# Mutating a minibinder against a putative L-PSP endoribonuclease

The starting design is an 80-residue minibinder, modelled with its second strand alongside a strand of the target, a putative endoribonuclease L-PSP from Actinomycetes.

Target: MAVSGQVPVDADGAVVGIDDPERQMRQVFHNLGVALAAAGSGFDRLLRITVYLTDLADLAVFRQVRDEHLDPAELPASSLVQVAGLVNPAFRVEIDALAAR

Starting design: SDLSARLRWDDEGNLIFILEGDFTAQERRLAVQAFNSAPAELEAFRDSKKFKVRFELISENELILIIEIDDGEEIVVRAR

Predicted starting complex, target first:
Amino acid sequence: MAVSGQVPVDADGAVVGIDDPERQMRQVFHNLGVALAAAGSGFDRLLRITVYLTDLADLAVFRQVRDEHLDPAELPASSLVQVAGLVNPAFRVEIDALAAR
Amino acid sequence: SDLSARLRWDDEGNLIFILEGDFTAQERRLAVQAFNSAPAELEAFRDSKKFKVRFELISENELILIIEIDDGEEIVVRAR
């Protein structure tokens, strides 16, 4: 099952962590976890993620937060994509996923 | 359209796909879909130093990704 791209917004749709890539990354992983759970899945059921970054300087932050949520011995396939911008210019990160149920 | 991209290896041995230009959401989706379909072909070239990437938009729902490797061989991937 496909999980649409998760962006760094809170439950009210407000941008979290403007100019703060770690806060954005943590919010996106939180939102991904919520979306997976709603679909009857979880982080341990991920098959693939696609990570969009607007600045590759954030790659280290992505890896740090990834390792706090995913088992390093069982990482999903991943694609890393740098883009010039996301739908909201304040977003530094977006993550979509494929997961098993 | 003035779409281009670059590829480079990261320090974990993964390819990073760098999109250059003002991709629409649909163009980005197609480009990334094509990139995600290519990893097996690209693995054979993990020692390569030069990647030249270009796109051909066939329609709003079809894109061809072309990756030239070390000024010679090409990988061609179609996304719909």
């Amino acid at each position: 099952m496909a999980v649409s791209g998760q962006v760094p917004v809170d439950a009210d749709g407000a941008v979290v962590g403007i100019d703060d890539p770690e806060r954005q990354m943590r919010q996106v992983f939180h939102n991904l976890g919520v979306a997976l759970a709603a679909a009857g899945s979880g982080f341990d059921r991920l098959l693939r993620i696609t990570v969009y970054l607007t600045d590759l300087a954030d790659l280290a932050v992505f890896r740090q937060v990834r390792d706090e949520h995913l088992d390093p011995a069982e990482l999903p396939a991943s694609s890393l994509v740098q883009v010039a911008g996301l739908v909201n210019p304040a977003f530094r990160v977006e993550i979509d996923a494929l997961a098993a149920r | 359209s003035d779409l281009s991209a670059r590829l480079r290896w990261d320090d974990e041995g993964n390819l990073i796909f760098i999109l250059e230009g003002d991709f629409t959401a649909q163009e980005r989706r197609l480009a990334v879909q094509a990139f995600n379909s290519a990893p097996a072909e690209l693995e054979a070239f993990r020692d390569s130093k030069k990647f030249k990437v270009r796109f051909e938009l066939i329609s709003e729902n079809e894109l061809i990704l072309i990756i030239e490797i070390d000024d010679g061989e090409e990988i061609v991937v179609r996304a719909r």

The binder's F17 and L19 form backbone hydrogen bonds with the target strand at L80 and Q82, while I16 and I18 lean against target L56. On the binder's first helix, R28, V32, F35 and N36 cover the target's sheet around T50, Y52, S79 and V81. An acidic turn, D10 to E12, pairs with target R63.

Every structure and binding outcome here comes from a prediction model, with nothing measured. Mutations are always in the binder, and each mutant is compared with its parent, the best design so far.

1. Q33→R with N36→Q leaves predicted binding essentially unchanged. Neither residue at position 33 has a lasting contact with the target. The longer amide at 36 keeps the hydrogen bond to target T50 and drops the one to S79. The starting design remains the parent.

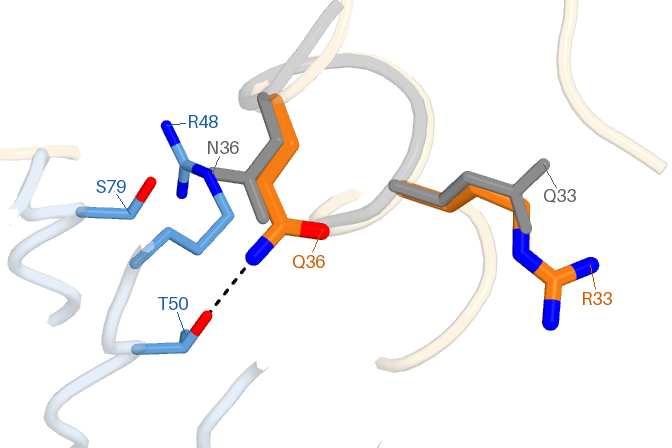
N36→Q and Q33→R near target R48, T50 and S79, with old side chains in gray, new ones in orange and target residues in blue. Only one of the repeated predictions is pictured each time, with dashes for its possible hydrogen bonds; the text goes by what most predictions agree on, which may be fewer bonds.

2. R8→E with D10→P sharply reduces predicted binding, and the model cannot place the binder reliably. R8 only grazes target L56, but D10 forms a salt bridge with target R63. Proline removes that charge and may also distort the binder's first strand.

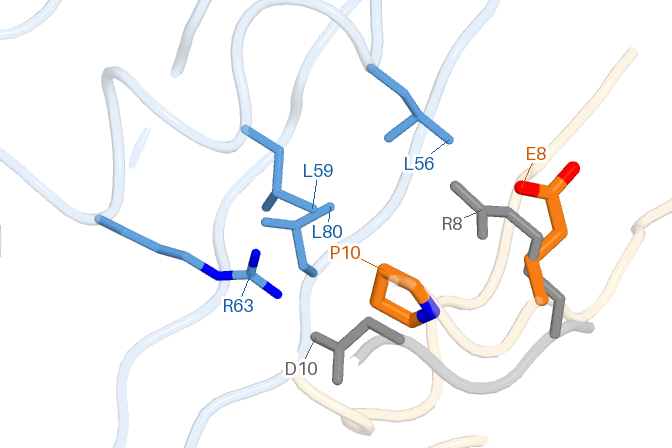
D10→P and R8→E, with target L56, L59, R63 and L80.

3. The mutant carrying I18→V and N36→H scores below the parent. Valine still touches target Q82 but falls short of L56. Histidine hydrogen-bonds to target R48 and T50, giving up S79. The binder's V32 and F35 also lose contact with target V81 and S79, respectively, so a less snug helix may be the problem.

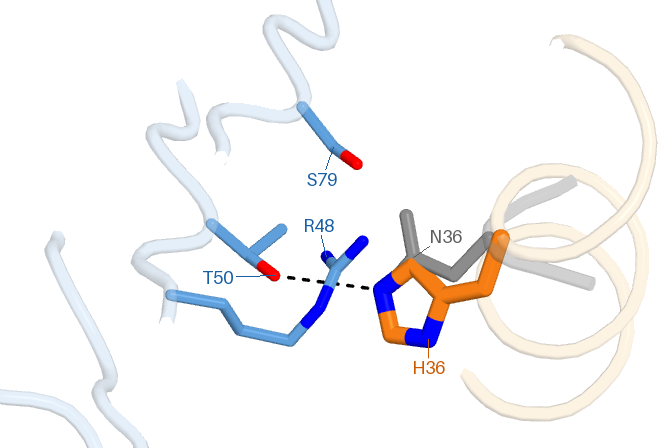
N36→H beside target R48, T50 and S79.

4. With D11→G and N36→K, predicted affinity is much lower and no dependable pose emerges. Glycine removes a salt bridge to target R63 and may loosen the turn. Lysine replaces a hydrogen-bonding partner of target T50 and S79 with a positive charge near R48. Either could contribute.

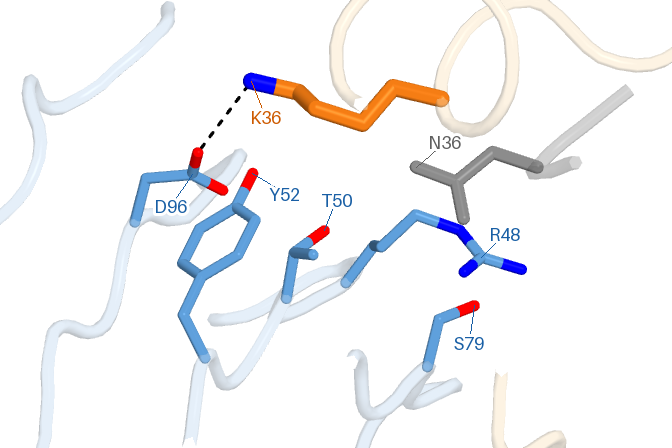
N36→K among target R48, T50, Y52, S79 and D96.

5. F17→N plus I18→M underperforms badly in silico, leaving the binder's position uncertain. Both sit in the pairing strand, where F17 rests against target V81 and I18 against L56 and Q82. Asparagine is polar and a poor strand former, so it may undermine the backbone pairing.

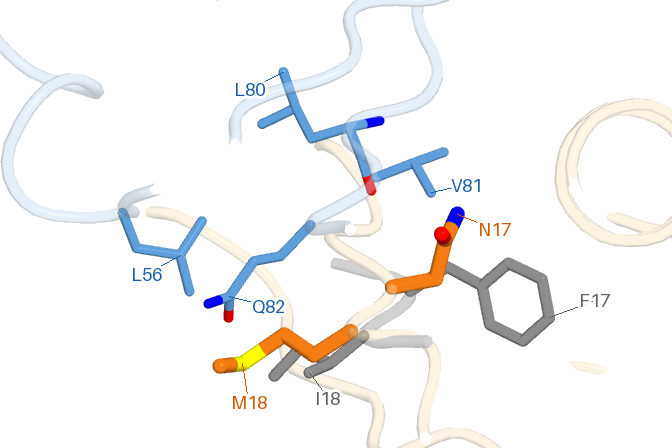
F17→N and I18→M overlaid on the parent's pose, with target L56, L80, V81 and Q82.

6. The modelled interaction gets far weaker with D10→R and E12→Q, again without a trustworthy pose. In the parent, both acids pair with target R63, and E12 also reaches R66. Reversing one charge and neutralizing the other probably makes the turn a poor match for these arginines.

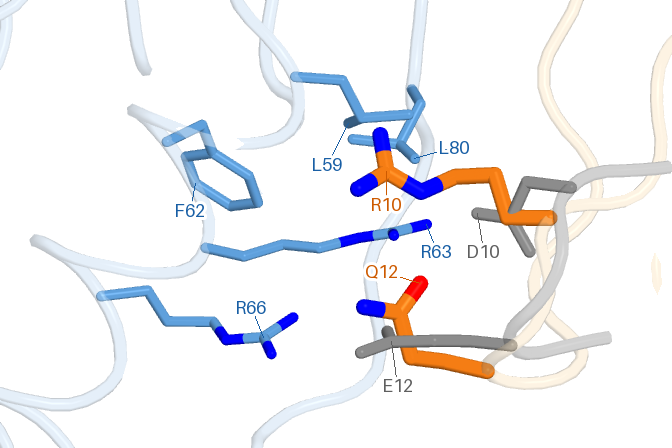
D10→R and E12→Q overlaid on the parent's pose, near target R63 and R66.

7. R28→Q together with V32→I reduces predicted binding. Glutamine leaves target Y52, which the arginine lay against, for V83 and the backbone of G85. Isoleucine keeps valine's contacts with target Y52 and V81. Elsewhere, the binder's N36 loses its bond to target S79, while L15 and F35 gain contacts. These trades do not clearly explain the decline.

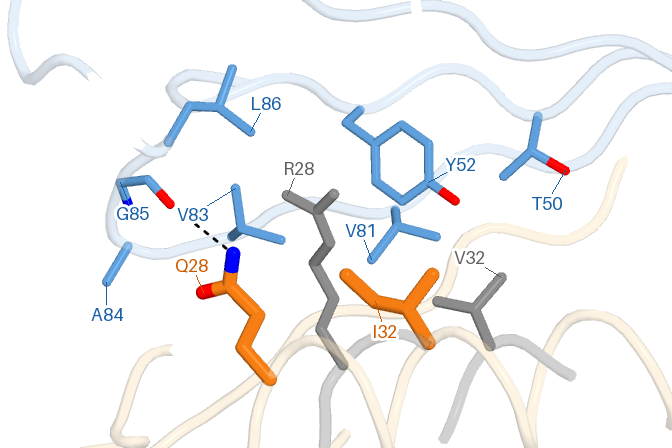
R28→Q and V32→I, with target Y52, V81, V83 and G85.

8. N14→D with I18→S improves predicted binding. N14 has no persistent contact, whereas aspartate forms a salt bridge with target R63 and touches L80. Serine gives up target L56 but hydrogen-bonds to Q82. The binder's D11 and E12 lose their salt bridges, and F35 gains target V81. An acid on the strand may be better placed than those in the loop. This mutant becomes the parent.

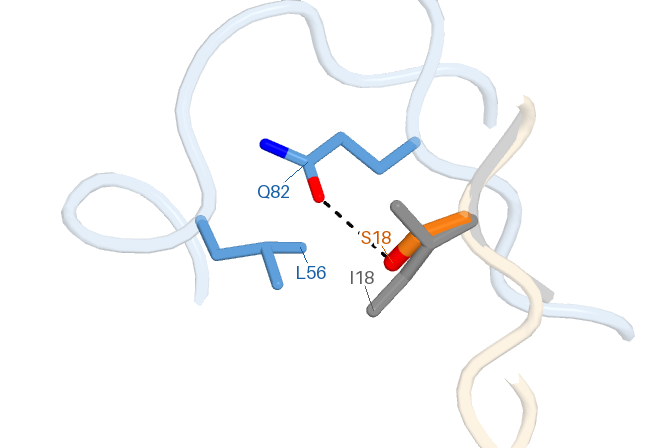
I18→S with target L56 and Q82.

9. Combining L15→V and L19→Y scores far below the new parent, with no reliable placement. L15 only brushes target L80, but L19 sits against V81 and bonds to the backbone of Q82. A tyrosine ring may be too bulky there.

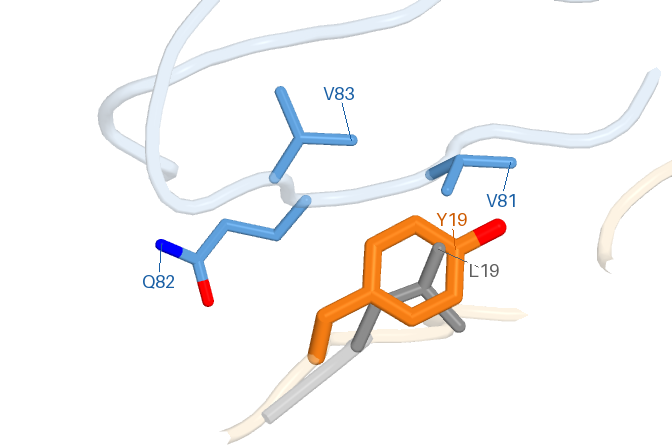
L19→Y beside target V81, Q82 and V83.

10. Predicted affinity is also much lower for L19→F with F35→Y, and the pose is unresolved. Both original side chains touch target V81, and F35 also meets S79. A ring at 19 could crowd this patch, while the hydroxyl at 35 could be buried without a partner.

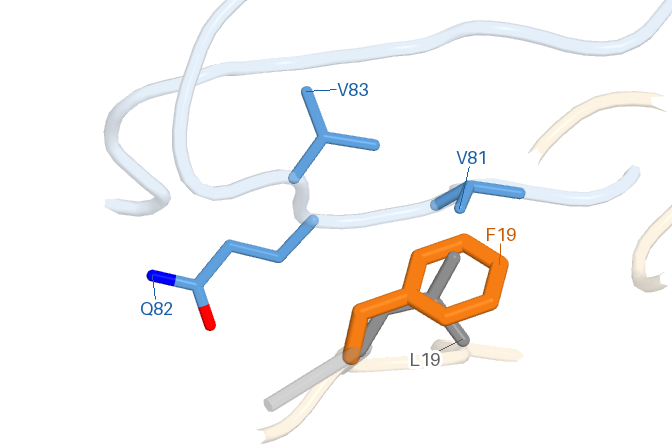
L19→F beside target V81, Q82 and V83.

11. L15→I and L19→A greatly weaken the modelled interaction, and the binder finds no convincing position. Alanine would leave much of leucine's space against target V81 empty. With larger and smaller replacements both faring poorly, leucine's shape seems to matter, though every change at 19 comes with a second mutation.

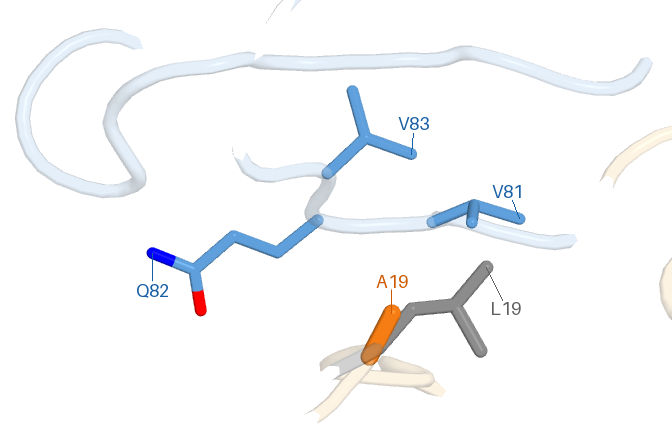
L19→A beside target V81, Q82 and V83.

12. N36→K with P39→E outperforms the parent in silico. In place of asparagine's contacts with target R48 and S79, lysine hydrogen-bonds to T50 and lies against T50 and S79. P39 has no stable contact, but glutamate forms a salt bridge with target R48 and a hydrogen bond with S79. The binder's F17 loses its contact with target V81. Lysine also appears in mutant 4, so its value may depend on context, such as this nearby acid. Both mutations carry forward into the new parent.

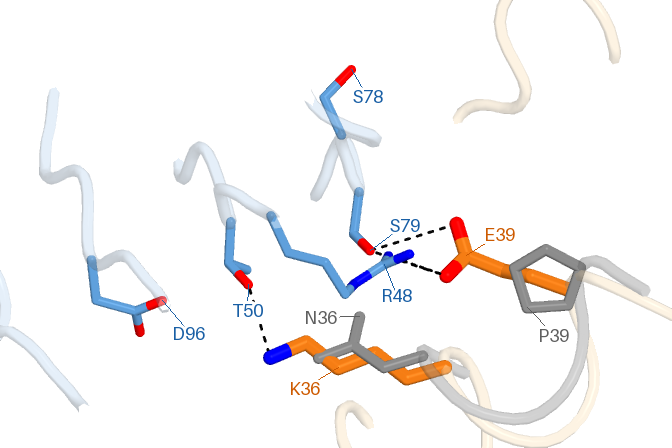
N36→K and P39→E, with target R48, T50, S79 and D96.

13. For R8→Y with F35→R, predicted binding is heavily reduced. Position 8 skims target L56 as before. At 35, arginine contacts target S79 instead of V81, so losing a hydrophobic ring over that valine is the likelier cause. The binder's R28 and K36 gain contacts with target Y52 and R48, apparently without compensating.

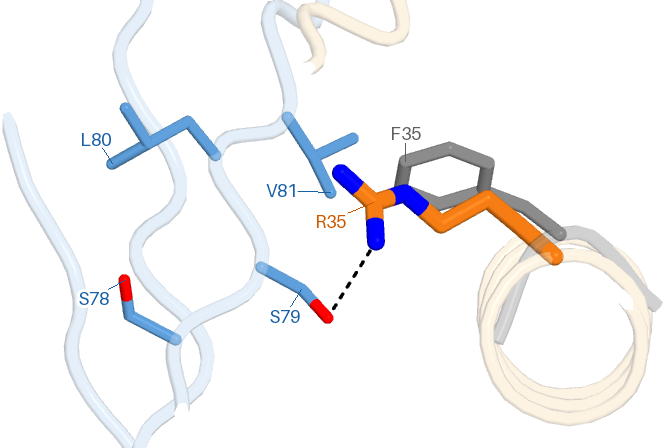
F35→R beside target S79, L80 and V81.

14. L3→K with S18→I scores about level with the parent, which is retained. Position 3 makes no regular contact either way. Isoleucine trades the hydrogen bond to target Q82 for renewed contact with L56, and the binder's F17 regains target V81. Both residues seem to suit position 18, suggesting that D14 drives the gain in mutant 8.

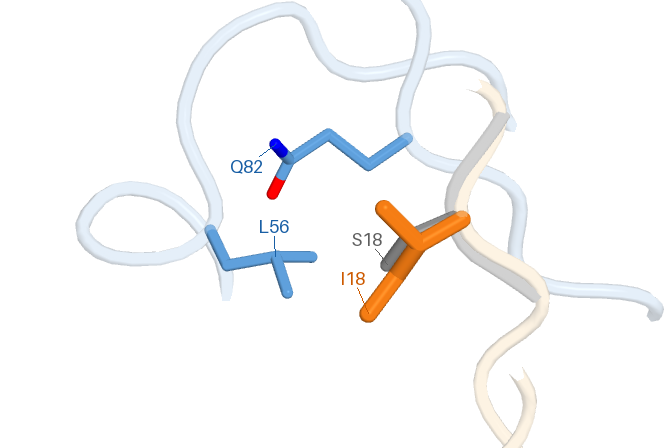
S18→I with target L56 and Q82.

15. Predicted affinity is lower after L15→M and K36→R. Methionine, like leucine, hardly reaches target L80. Arginine keeps the hydrogen bond to target T50 and adds a salt bridge with D96, but leaves S79 and comes close to R48. Repulsion between the two arginines may outweigh the new bridge.

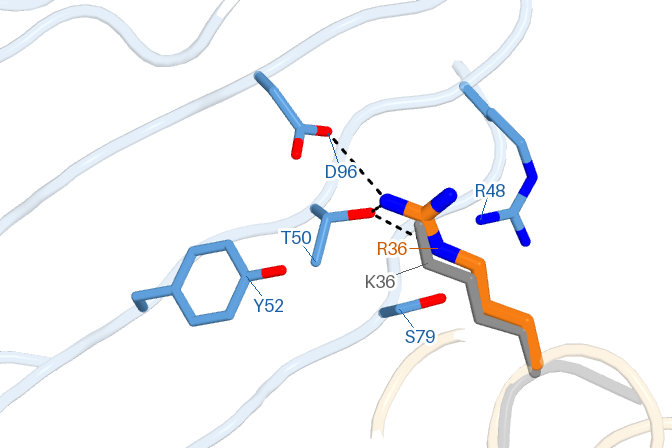
K36→R among target R48, T50, S79 and D96.

16. D14→I paired with L15→I underperforms in silico. I14 lies against target S78 and S79, with no charge to offer R63. I15 gains contact with target S79 and a backbone bond to L80, while the binder's E12 and K36 form salt bridges with target R63 and D96. A decline despite these additions fits the idea that D14 is valuable.

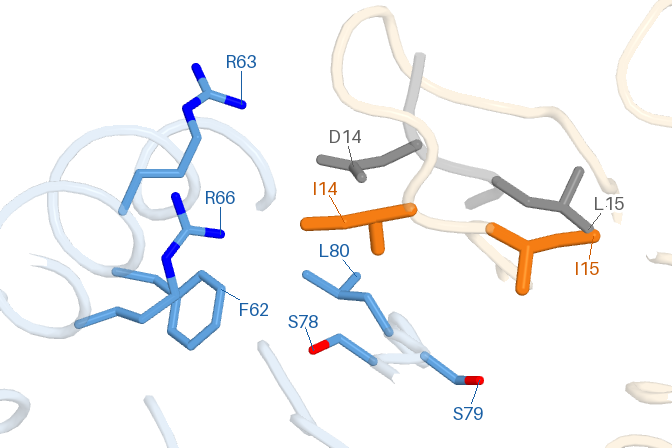
D14→I and L15→I, with target R63, S78, S79 and L80.

17. With S18→G and R28→Y, the modelled interaction gets much weaker. Glycine loses the hydrogen bond to target Q82 and may make the strand too flexible. R28 touches the target only lightly in this parent, whereas tyrosine settles against target V83 and A84, bonding to the latter's backbone. New bonds appear elsewhere, but the binder's V32 loses target V81, hinting at a shifted helix.

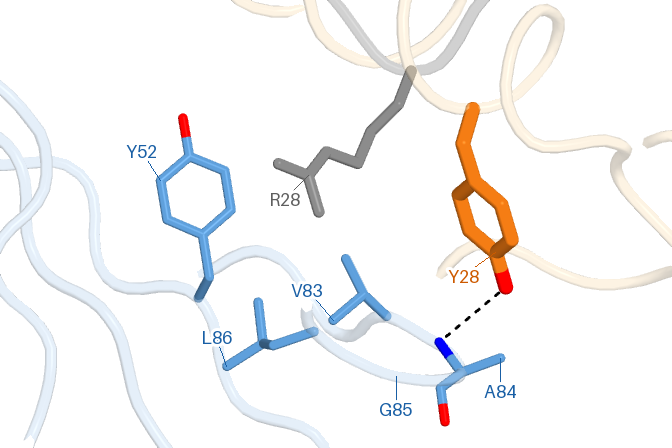
R28→Y near target Y52, V83, A84 and G85.

18. F17→Y with E39→D scores far below the parent. Tyrosine preserves the backbone bonds to target L80 and Q82. Aspartate keeps the salt bridge to target R48 and the hydrogen bond to S79, but fits less closely against S79, and the binder's F35 loses target V81. These modest changes do not readily explain so large a drop.

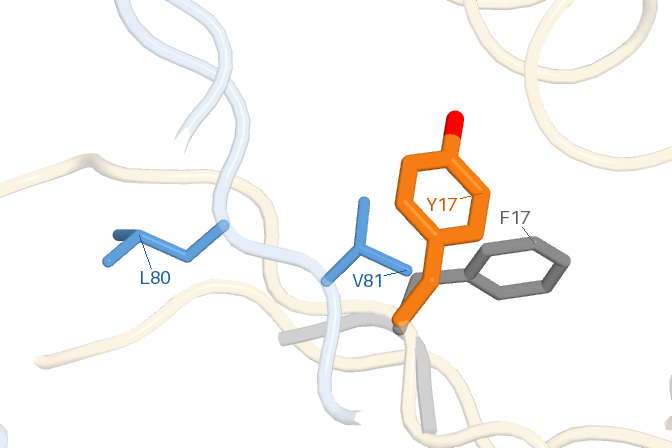
F17→Y beside target L80 and V81.

The best design overall is mutant 12, which carries N14→D, I18→S, N36→K and P39→E. It scores far above the starting design, and its interface is predicted with confidence.

Final design: SDLSARLRWDDEGDLIFSLEGDFTAQERRLAVQAFKSAEAELEAFRDSKKFKVRFELISENELILIIEIDDGEEIVVRAR

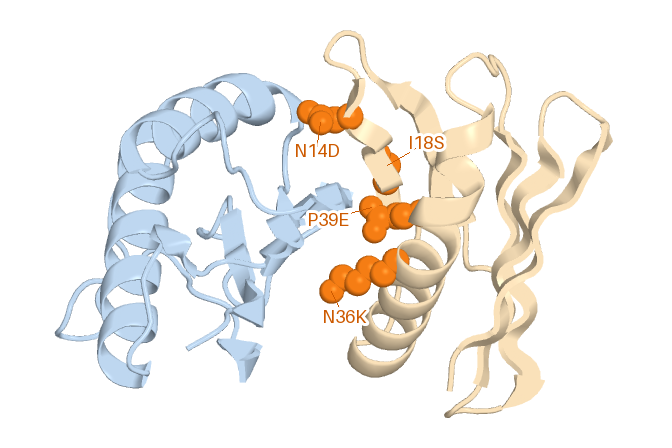
The final complex, with the target in pale blue, the binder in pale orange and side chains that differ from the start as orange spheres.

Against this target, the predictions favor a binder strand paired with target L80 and Q82 through F17 and L19. Hydrophobic side chains surround that pairing: I16 against target L56 and L80, and L19, V32 and F35 over target V81. Position 18 accepts serine or isoleucine. Acids at binder positions 10 and 14 meet target R63, while glutamate at 39 meets target R48, with K36 nearby bonding to target T50.

The predictions disfavor removing those acids, resizing L19, making positions 17 or 35 more polar, putting proline or glycine in the interface strands, and placing arginine at 36 next to target R48. Because the mutations come in pairs, each of these preferences for a single position remains an inference.